# Mutating a nanobody against *Massilia* pyrimidine/purine nucleoside phosphorylase

Target, pyrimidine/purine nucleoside phosphorylase from *Massilia*: MGNSQFDHVSVTKKANIYFDGKCISHNLVFPDQTRKTLGVIMPGTLTFGTDTPEVMEIVQGKCRARIGPDGEWKTYEGGQQFRVPGQSSFEIEVSEPVHYVCHFSNQ

Starting nanobody, numbered sequentially rather than by an antibody scheme: QVQLVETGGGLVQAGGSLRLSCAASGRSLSSLIMAWFRQAPGTEREFVALIGRYGYTNYADSVKGRFVISRDNDKNMAYLQMNSLKSEDTAIYYCGAGEVDGGTYPFNPNSNYYWGQGTQVTVSS

Here is the predicted structure of the unmutated complex.
Amino acid sequence: MGNSQFDHVSVTKKANIYFDGKCISHNLVFPDQTRKTLGVIMPGTLTFGTDTPEVMEIVQGKCRARIGPDGEWKTYEGGQQFRVPGQSSFEIEVSEPVHYVCHFSNQ
Amino acid sequence: QVQLVETGGGLVQAGGSLRLSCAASGRSLSSLIMAWFRQAPGTEREFVALIGRYGYTNYADSVKGRFVISRDNDKNMAYLQMNSLKSEDTAIYYCGAGEVDGGTYPFNPNSNYYWGQGTQVTVSS
């Protein structure tokens, strides 16, 4: 069952810390120079803006999210993901700690 | 570092308008998101509006259609035009500037923003 890891990545030692510690992540750089973040969101409701498109992959946990203030709430658990357009925002309501990967510029 | 100074607050009758200004120094605003938050006595600081580096705007539900955020990077200024003011808009208004990390940025008032000292807006009936 040990397939939930990234190999051969550079990890920035300084963490990204948001919302007084409720969201913490690290930047990853892959050999092909693509970039992702690997993080945890503790229970609560957080809102993020997005300059560029991204995909939020939920590795573990339970949440619901909506894209923009008028978006429909949808529930997500481990193994699911949602796309956020650039020049937009999303709100995420976490009920069980979310372990996530954020993929930028996902083609 | 960036220093932020708000101006334009004051006393205004309900239904009136005010325009808040946020002057920045020490750094260009072009690399920052700009936001306004407000705090009434006995409450937590709440989000009012933000404007992204490239013009994306977002507003709290309570001010949509009445407030307009804007920025002028050439003048290193951000603005909040407040129309159709109500008594519940009475608060200290804070200008904030936020870093963008990886293309994502937080909205919440307890984010690591650079903050101004605030300007009082009082709406009388």

Binding was never measured, and every structure and outcome below is a computed prediction.

## Mutant 1

The variant p.Gly103Ile with p.Phe107Asn showed a large loss in predicted affinity against the starting design, which remained the reference. In the binder's CDR3, Gly103 and Phe107 had formed backbone hydrogen bonds with target Asp51 and Thr47, respectively, and the Phe107 ring had covered target Thr47, Phe48, Gly49 and Ser89. The mutant could not be placed reliably. Crowding at 103 or lost nonpolar contact at 107 may have been responsible.

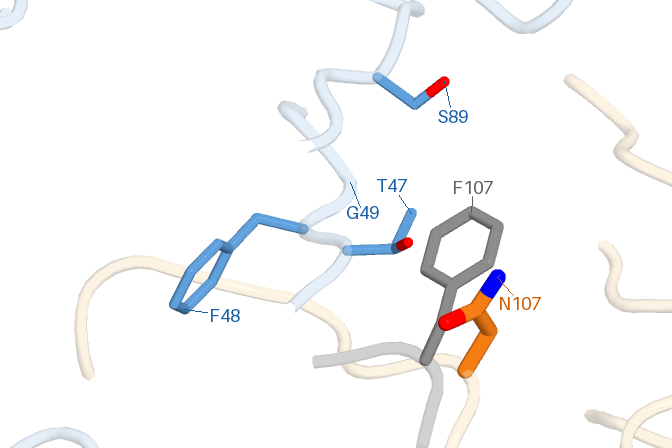
The p.Phe107Asn mutation laid onto the reference pose, with the old side chain gray, the new one orange and target Thr47, Phe48, Gly49 and Ser89 blue. The close-ups each come from a single predicted structure, whose polar contacts are dashed; the discussion ignores those that don't recur across predictions.

## Mutant 2

With p.Asp101Ala and p.Pro109Tyr, the binder was predicted to bind more strongly, and it became the reference. Ala101 gave up the aspartate's hydrogen bonds to target Asn16 and Tyr18. Further along CDR3, where proline had made no lasting contact, Tyr109 lay against target loop residues Phe19 and Asp20 and hydrogen-bonded to the latter. Binder Asn108 left Phe19, while Asn112 bonded to the backbone of target Ile17. The tyrosine's reach plausibly outweighed the losses, although neither mutation was tried alone.

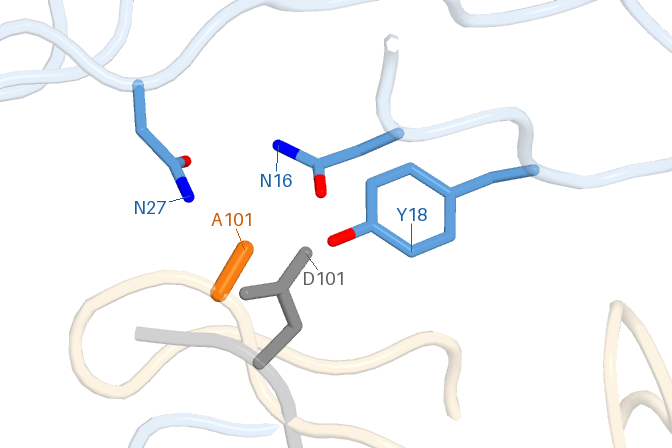
The p.Asp101Ala mutation beside target Asn16, Tyr18 and Asn27.

## Mutant 3

The thing to know about p.Ala101Ser with p.Thr104Ala is that the pair greatly weakened the predicted interaction. Ser101 added hydrogen bonds to target Asn16 and Tyr18. Binder Ala104 still touched target Phe48 but lacked the hydroxyl that had bonded to target Glu54, and binder Arg53 lost its packing against target Asp51. The missing Glu54 bond was a likely cause, and neither mutation was kept.

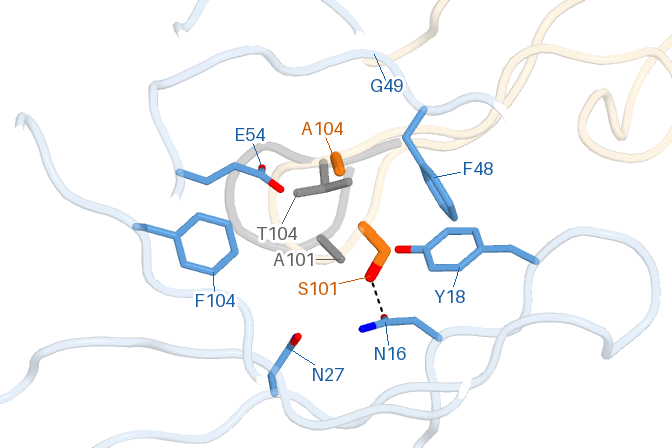
The p.Thr104Ala and p.Ala101Ser mutations near target Asn16, Tyr18, Phe48 and Glu54.

## Mutant 4

The variant combining p.Tyr54Phe, p.Gly103Pro and p.Pro106Leu showed a large loss in computed affinity and was dropped. Binder Tyr54, in CDR2, and Gly103 had both contacted target Asp51, while Pro106 had rested against the rings of target Tyr18 and Phe19. No dependable binding mode emerged. Proline restricts the backbone and has no amide hydrogen, so it may have disrupted the pairing at 103, but the three effects could not be separated.

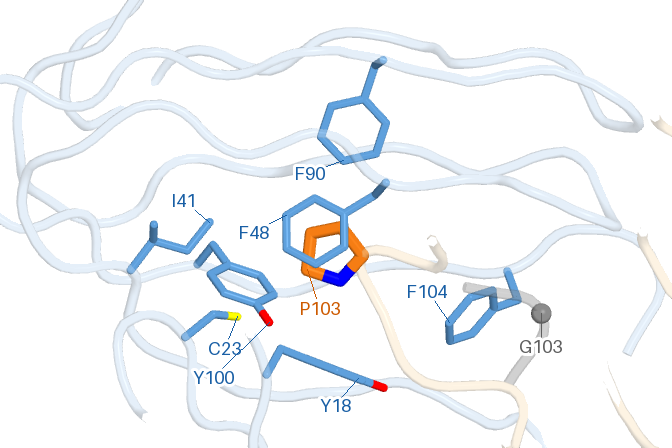
The p.Gly103Pro mutation laid onto the reference pose, with target residues including Tyr18, Phe48 and Phe104.

## Mutant 5

With p.Tyr105Gln and p.Pro106Thr, the binder was predicted to bind far more weakly than the reference, which stood. Binder Tyr105 had paired its backbone with target Gly49 and lain along Gly49, Thr50 and Asp51. The mutant's position was uncertain. Replacing two neighbouring rings with more flexible polar residues probably cost both packing and loop rigidity.

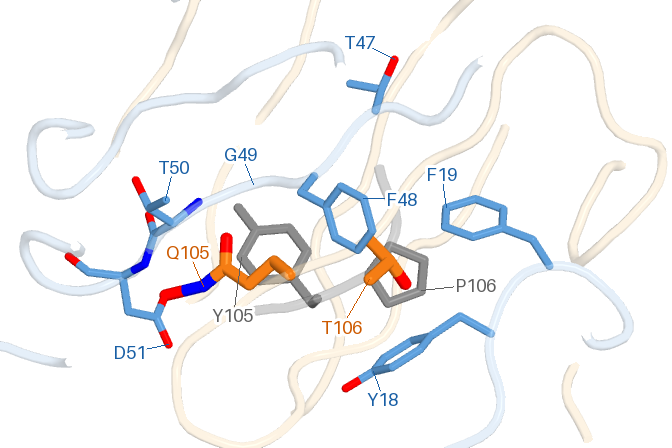
The p.Tyr105Gln and p.Pro106Thr mutations with target Tyr18, Phe19 and Thr47 through Asp51.

## Mutant 6

Together, p.Gly102Asn and p.Phe107Ile strengthened the modelled interaction, and both were carried forward. Binder Gly102 had only grazed the target, whereas Asn102 hydrogen-bonded to target Asn27 and Arg35 and leaned on target Phe104. Ile107 no longer reached target Ser89 but kept the backbone bond to Thr47 and the packing along Thr47 to Gly49, so an aromatic ring appeared unnecessary there. The new contacts at 102 may explain the gain, which came although binder Arg53 and Tyr105 stopped packing against target Asp51.

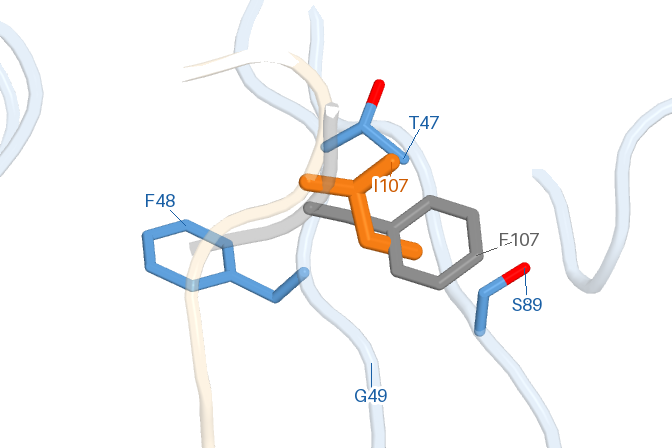
The p.Phe107Ile mutation against target Thr47, Phe48, Gly49 and Ser89.

## Mutant 7

The variant p.Tyr56Leu with p.Asn102Gly lost predicted affinity and was not kept. In CDR2, Tyr56 had spanned the target strand from Gln87 to Ser89, with a hydrogen bond at each end. Leucine, shorter and without a hydroxyl, kept only the packing against Gln87 and Ser88. The return to glycine also removed the bonds to target Asn27 and Arg35, so both mutations probably contributed.

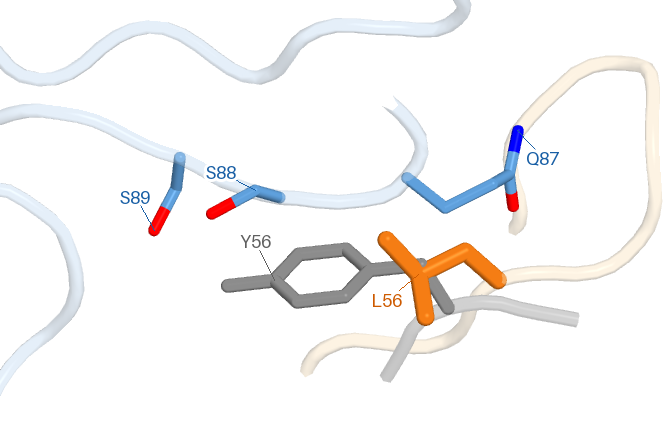
The p.Tyr56Leu mutation beside target Gln87, Ser88 and Ser89.

## Mutant 8

Carrying p.Tyr105His and p.Ile107Ala, the binder was expected to bind far more weakly than the reference and was set aside. Both original residues had made backbone bonds to the target strand at Thr47 to Gly49 and covered it with their side chains. No reliable complex was obtained. Histidine and alanine can form the same backbone bonds, which suggested that the pairing also needed side-chain bulk.

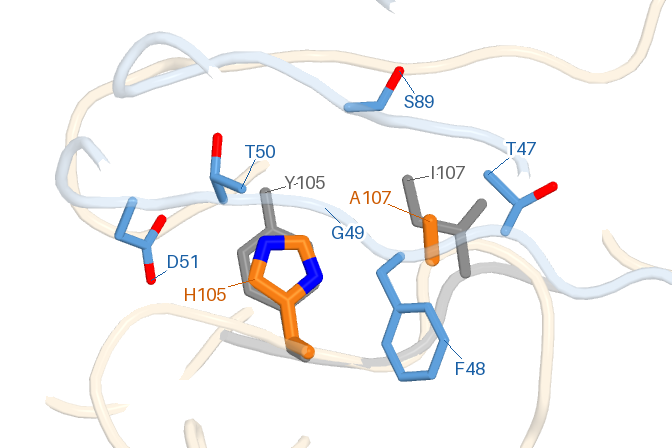
The p.Tyr105His and p.Ile107Ala mutations with target Thr47 through Asp51 and Ser89.

## Mutant 9

The main point about p.Tyr105Asn with p.Tyr109Ala is that the pair sharply weakened the predicted interaction. It removed the binder's rings from two patches, target Gly49 and Thr50 for position 105 and target Phe19 and Asp20 for 109. The mutant had no well-defined placement, perhaps because the smaller residues buried too little surface. Both tyrosines were retained.

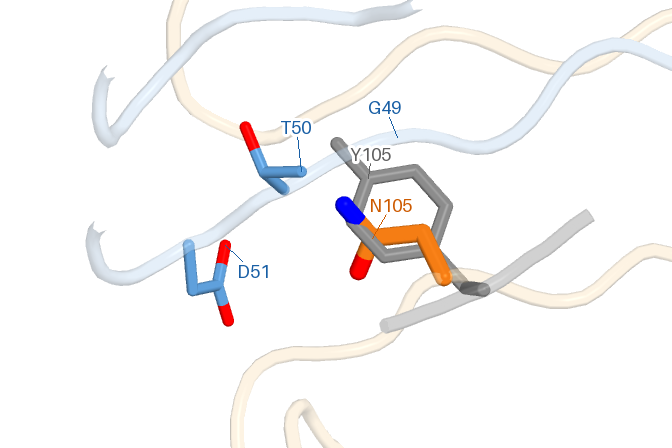
The p.Tyr105Asn mutation near target Gly49, Thr50 and Asp51.

## Mutant 10

The variant combining p.Tyr54Arg, p.Ala101Asp and p.Asn102Phe showed essentially no change in predicted affinity, and the reference stayed. Arg54 kept contact with target Gln87 but not Asp51, while Asp101 met target Asn16 and hydrogen-bonded to Tyr18. Phe102 traded hydrogen bonds for broad packing across target Asn27, Arg35, Lys36, Thr37 and Phe104. That site evidently had room for a ring, and gains and losses may have cancelled.

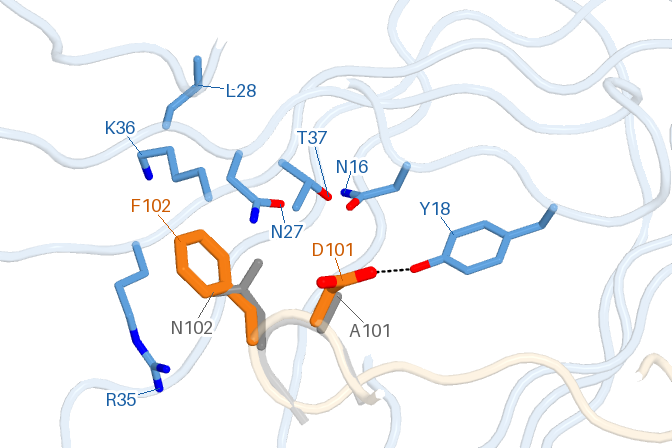
The p.Asn102Phe and p.Ala101Asp mutations among target Asn16, Tyr18, Asn27, Arg35 and Thr37.

## Mutant 11

With p.Tyr54Gln, p.Tyr56Trp and p.Asn102Glu, the binder was computed to bind much more weakly and was discarded. Gln54 lost target Asp51 and only brushed Gln87. Trp56 still covered target Gln87 to Ser89 but made no hydrogen bond to Ser89. Glu102 formed a salt bridge with target Arg35 while losing the bond to Asn27. The charge pair apparently could not offset these losses, possibly because burying a carboxylate has its own cost.

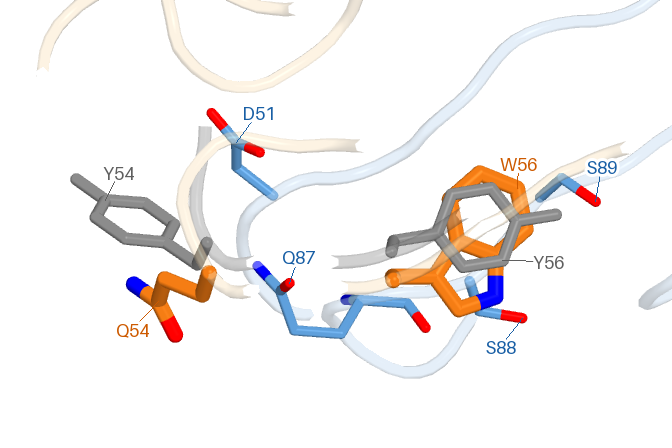
The p.Tyr56Trp and p.Tyr54Gln mutations with target Asp51, Gln87, Ser88 and Ser89.

## Mutant 12

In combination, p.Asn102Asp and p.Tyr105Pro greatly weakened the modelled interaction, and neither was kept. Asp102 formed a salt bridge with target Arg35, but Pro105 lost both the backbone bond to target Gly49 and the tyrosine's packing. The binder shifted: its Thr104 now bonded to the Gly49 backbone, while its Gly103 and Tyr56 lost their bonds to target Asp51 and Ser89. Proline, poorly suited to strand pairing, was the likelier cause.

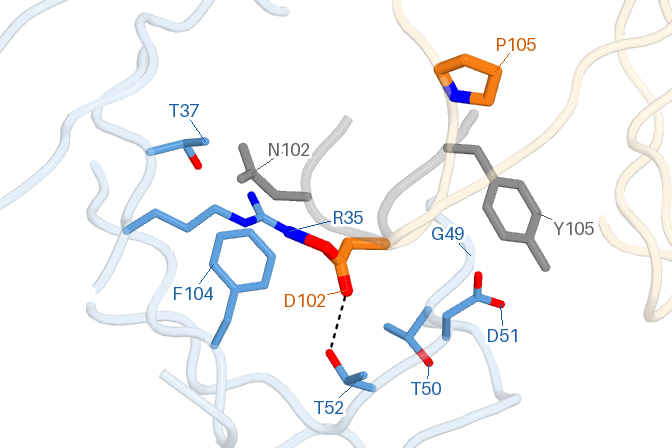
The p.Asn102Asp and p.Tyr105Pro mutations near target Arg35, Gly49, Asp51 and Phe104.

## Mutant 13

The variant combining p.Gly52Ser, p.Ala101Asn and p.Ser111Gly gained predicted affinity and became the reference. The longer, polar Asn101 took over the hydrogen bond to target Asn27 from binder Asn102, which now packed against target Arg35. Ser52, in CDR2, lightly touched target Asp51 and Gln87, and Gly111 gave up a faint contact with target Asp20. The adjacent asparagines may have fitted better, but these small changes did not clearly explain the gain.

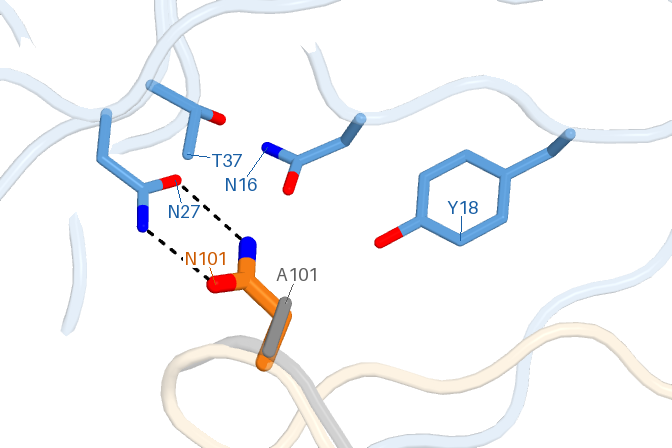
The p.Ala101Asn mutation beside target Asn16, Tyr18, Asn27 and Thr37.

## Mutant 14

With p.Arg53Asn, p.Tyr54Gln and p.Asn102Leu, the binder was predicted to bind more weakly than the reference, which stood. Neutral Asn53 could not replace the salt bridge from CDR2 to target Asp51. Gln54 still touched Asp51 and hydrogen-bonded to target Gln87, binder Ser52 gained a bond to Asp51, and Leu102 kept the packing against target Arg35 and Phe104. The lost charge pair was the simplest explanation.

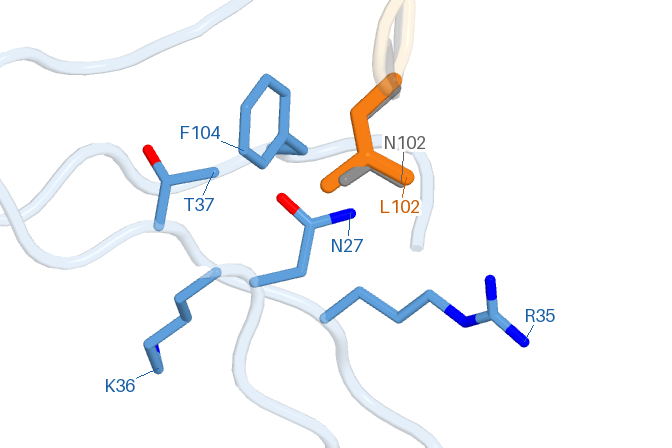
The p.Asn102Leu mutation among target Asn27, Arg35, Thr37 and Phe104.

## Mutant 15

The thing to know about p.Pro106Val with p.Ile107Asp is that the pair severely weakened the predicted interaction. Binder Pro106 had sat against target Tyr18 and Phe19, and Ile107 against target Thr47 to Gly49. The mutant found no convincing placement and was dropped. A carboxylate probably suited the surface around Phe48 poorly, and valine may have loosened the loop.

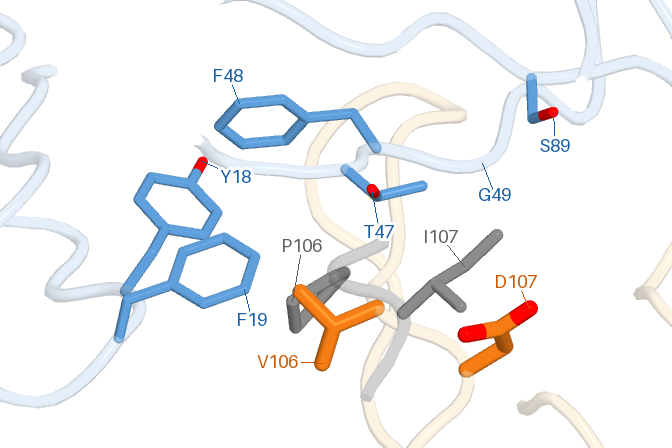
The p.Ile107Asp and p.Pro106Val mutations with target Tyr18, Phe19, Thr47 and Phe48.

## Mutant 16

The variant p.Asn101Asp with p.Tyr109Ile showed a loss in computed affinity and was not kept. Asp101 held the bond to target Asn27 and added one to Asn16, although binder Asn102 came away from target Arg35. Ile109 touched only target Phe19, whereas tyrosine had also reached Tyr18 and hydrogen-bonded to the backbone and side chain of Asp20. Losing that ring and hydroxyl probably mattered most.

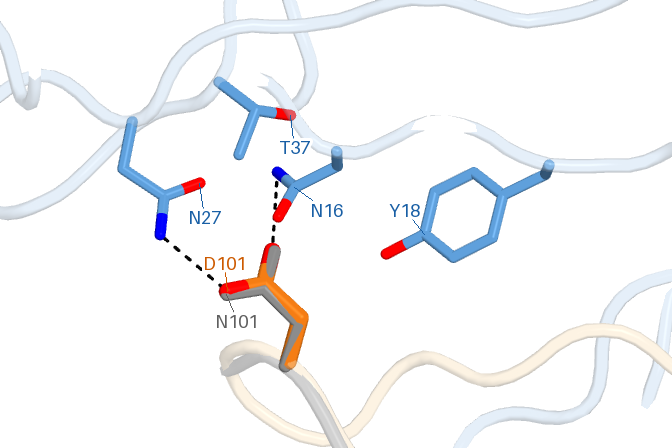
The p.Asn101Asp mutation beside target Asn16, Tyr18, Asn27 and Thr37.

## Mutant 17

Carrying p.Val100Pro, p.Asn101Lys and p.Ile107Asp, the binder was expected to bind far more weakly and was rejected. Binder Val100 had only skimmed target Asp51, while Asn101 had bonded to target Asn27 and Ile107 had covered the strand around target Phe48. As in mutant 15, no trustworthy complex emerged. This pointed to the shared Asp107, although the proline or lysine could also have contributed.

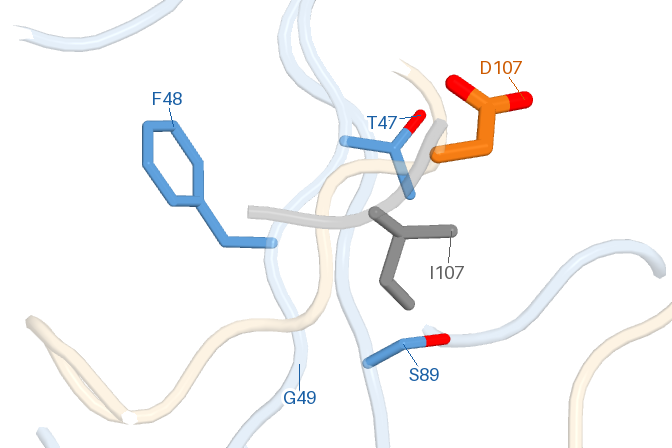
The p.Ile107Asp mutation laid onto the reference pose, with target Thr47, Phe48, Gly49 and Ser89.

## Mutant 18

Together, p.Tyr56Ser, p.Val100Ile and p.Gly103Glu weakened the modelled interaction, leaving the reference unchanged. Ser56 reached target Gln87 but not Ser88 or Ser89, and Ile100 stayed peripheral. Glu103 kept the backbone bond to target Asp51, formed a salt bridge with Arg35 and packed against Asp51, Thr52 and Phe104. Binder Asn101 switched from target Asn27 to Asn16 and Tyr18, and binder Asn102 left Arg35. Losing the Tyr56 ring plausibly outweighed the new contacts.

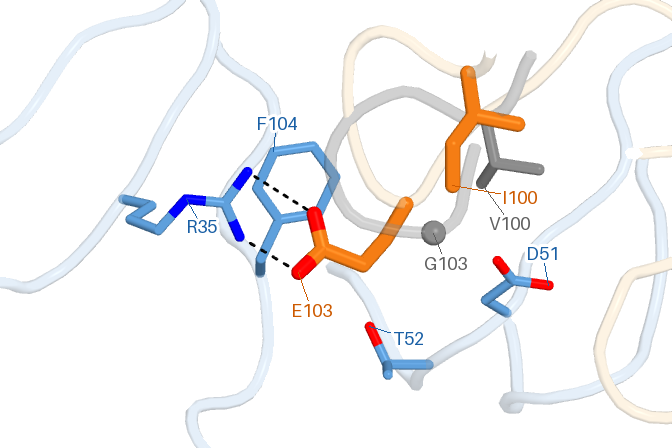
The p.Gly103Glu and p.Val100Ile mutations near target Arg35, Asp51, Thr52 and Phe104.

## The final design and what the predictions favored

Mutant 13 was the best design overall, with predicted binding far better than at the start. It carried p.Gly52Ser, p.Asp101Asn, p.Gly102Asn, p.Phe107Ile, p.Pro109Tyr and p.Ser111Gly.

Final sequence: QVQLVETGGGLVQAGGSLRLSCAASGRSLSSLIMAWFRQAPGTEREFVALISRYGYTNYADSVKGRFVISRDNDKNMAYLQMNSLKSEDTAIYYCGAGEVNNGTYPINYNGNYYWGQGTQVTVSS

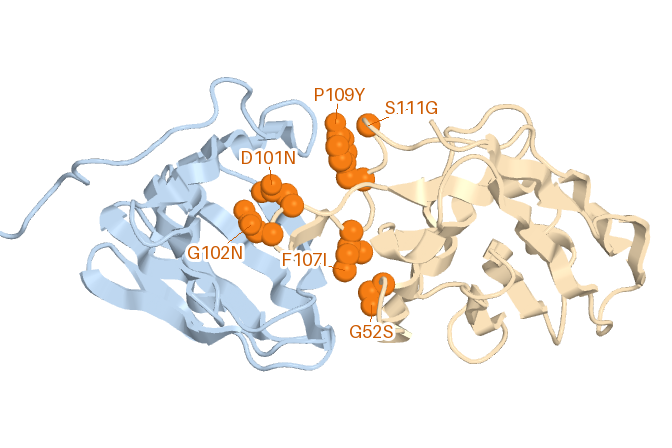
The final complex, with the target pale blue, the binder pale orange and the side chains that differ from the start as orange spheres.

Mutations always came in groups, so preferences at single positions are inferences. The predictions favored a CDR3 whose backbone paired with target Asp51, Gly49 and Thr47 through binder positions 103, 105 and 107. That pairing fared best with glycine at 103, tyrosine at 105 and a sizeable hydrophobic residue, isoleucine or phenylalanine, at 107. Between them, Thr104 offered a hydroxyl to target Glu54, and Pro106 a rigid ring to target Tyr18 and Phe19.

Around this core, the predictions favored tyrosine at 109 for the target's Phe19 and Asp20 loop, and asparagines at the more tolerant positions 101 and 102, facing target Asn27 and Arg35. In CDR2 they favored a positive charge at 53 for target Asp51, and tyrosines at 54 and 56 to cover target Asp51 and Gln87 to Ser89.

The changes to avoid were proline at 103 or 105, isoleucine at 103, small or polar residues at 107, and loss of Pro106 or the tyrosines at 56, 105 and 109. No mutant that gained a salt bridge to target Arg35 made up for its other losses in predicted affinity.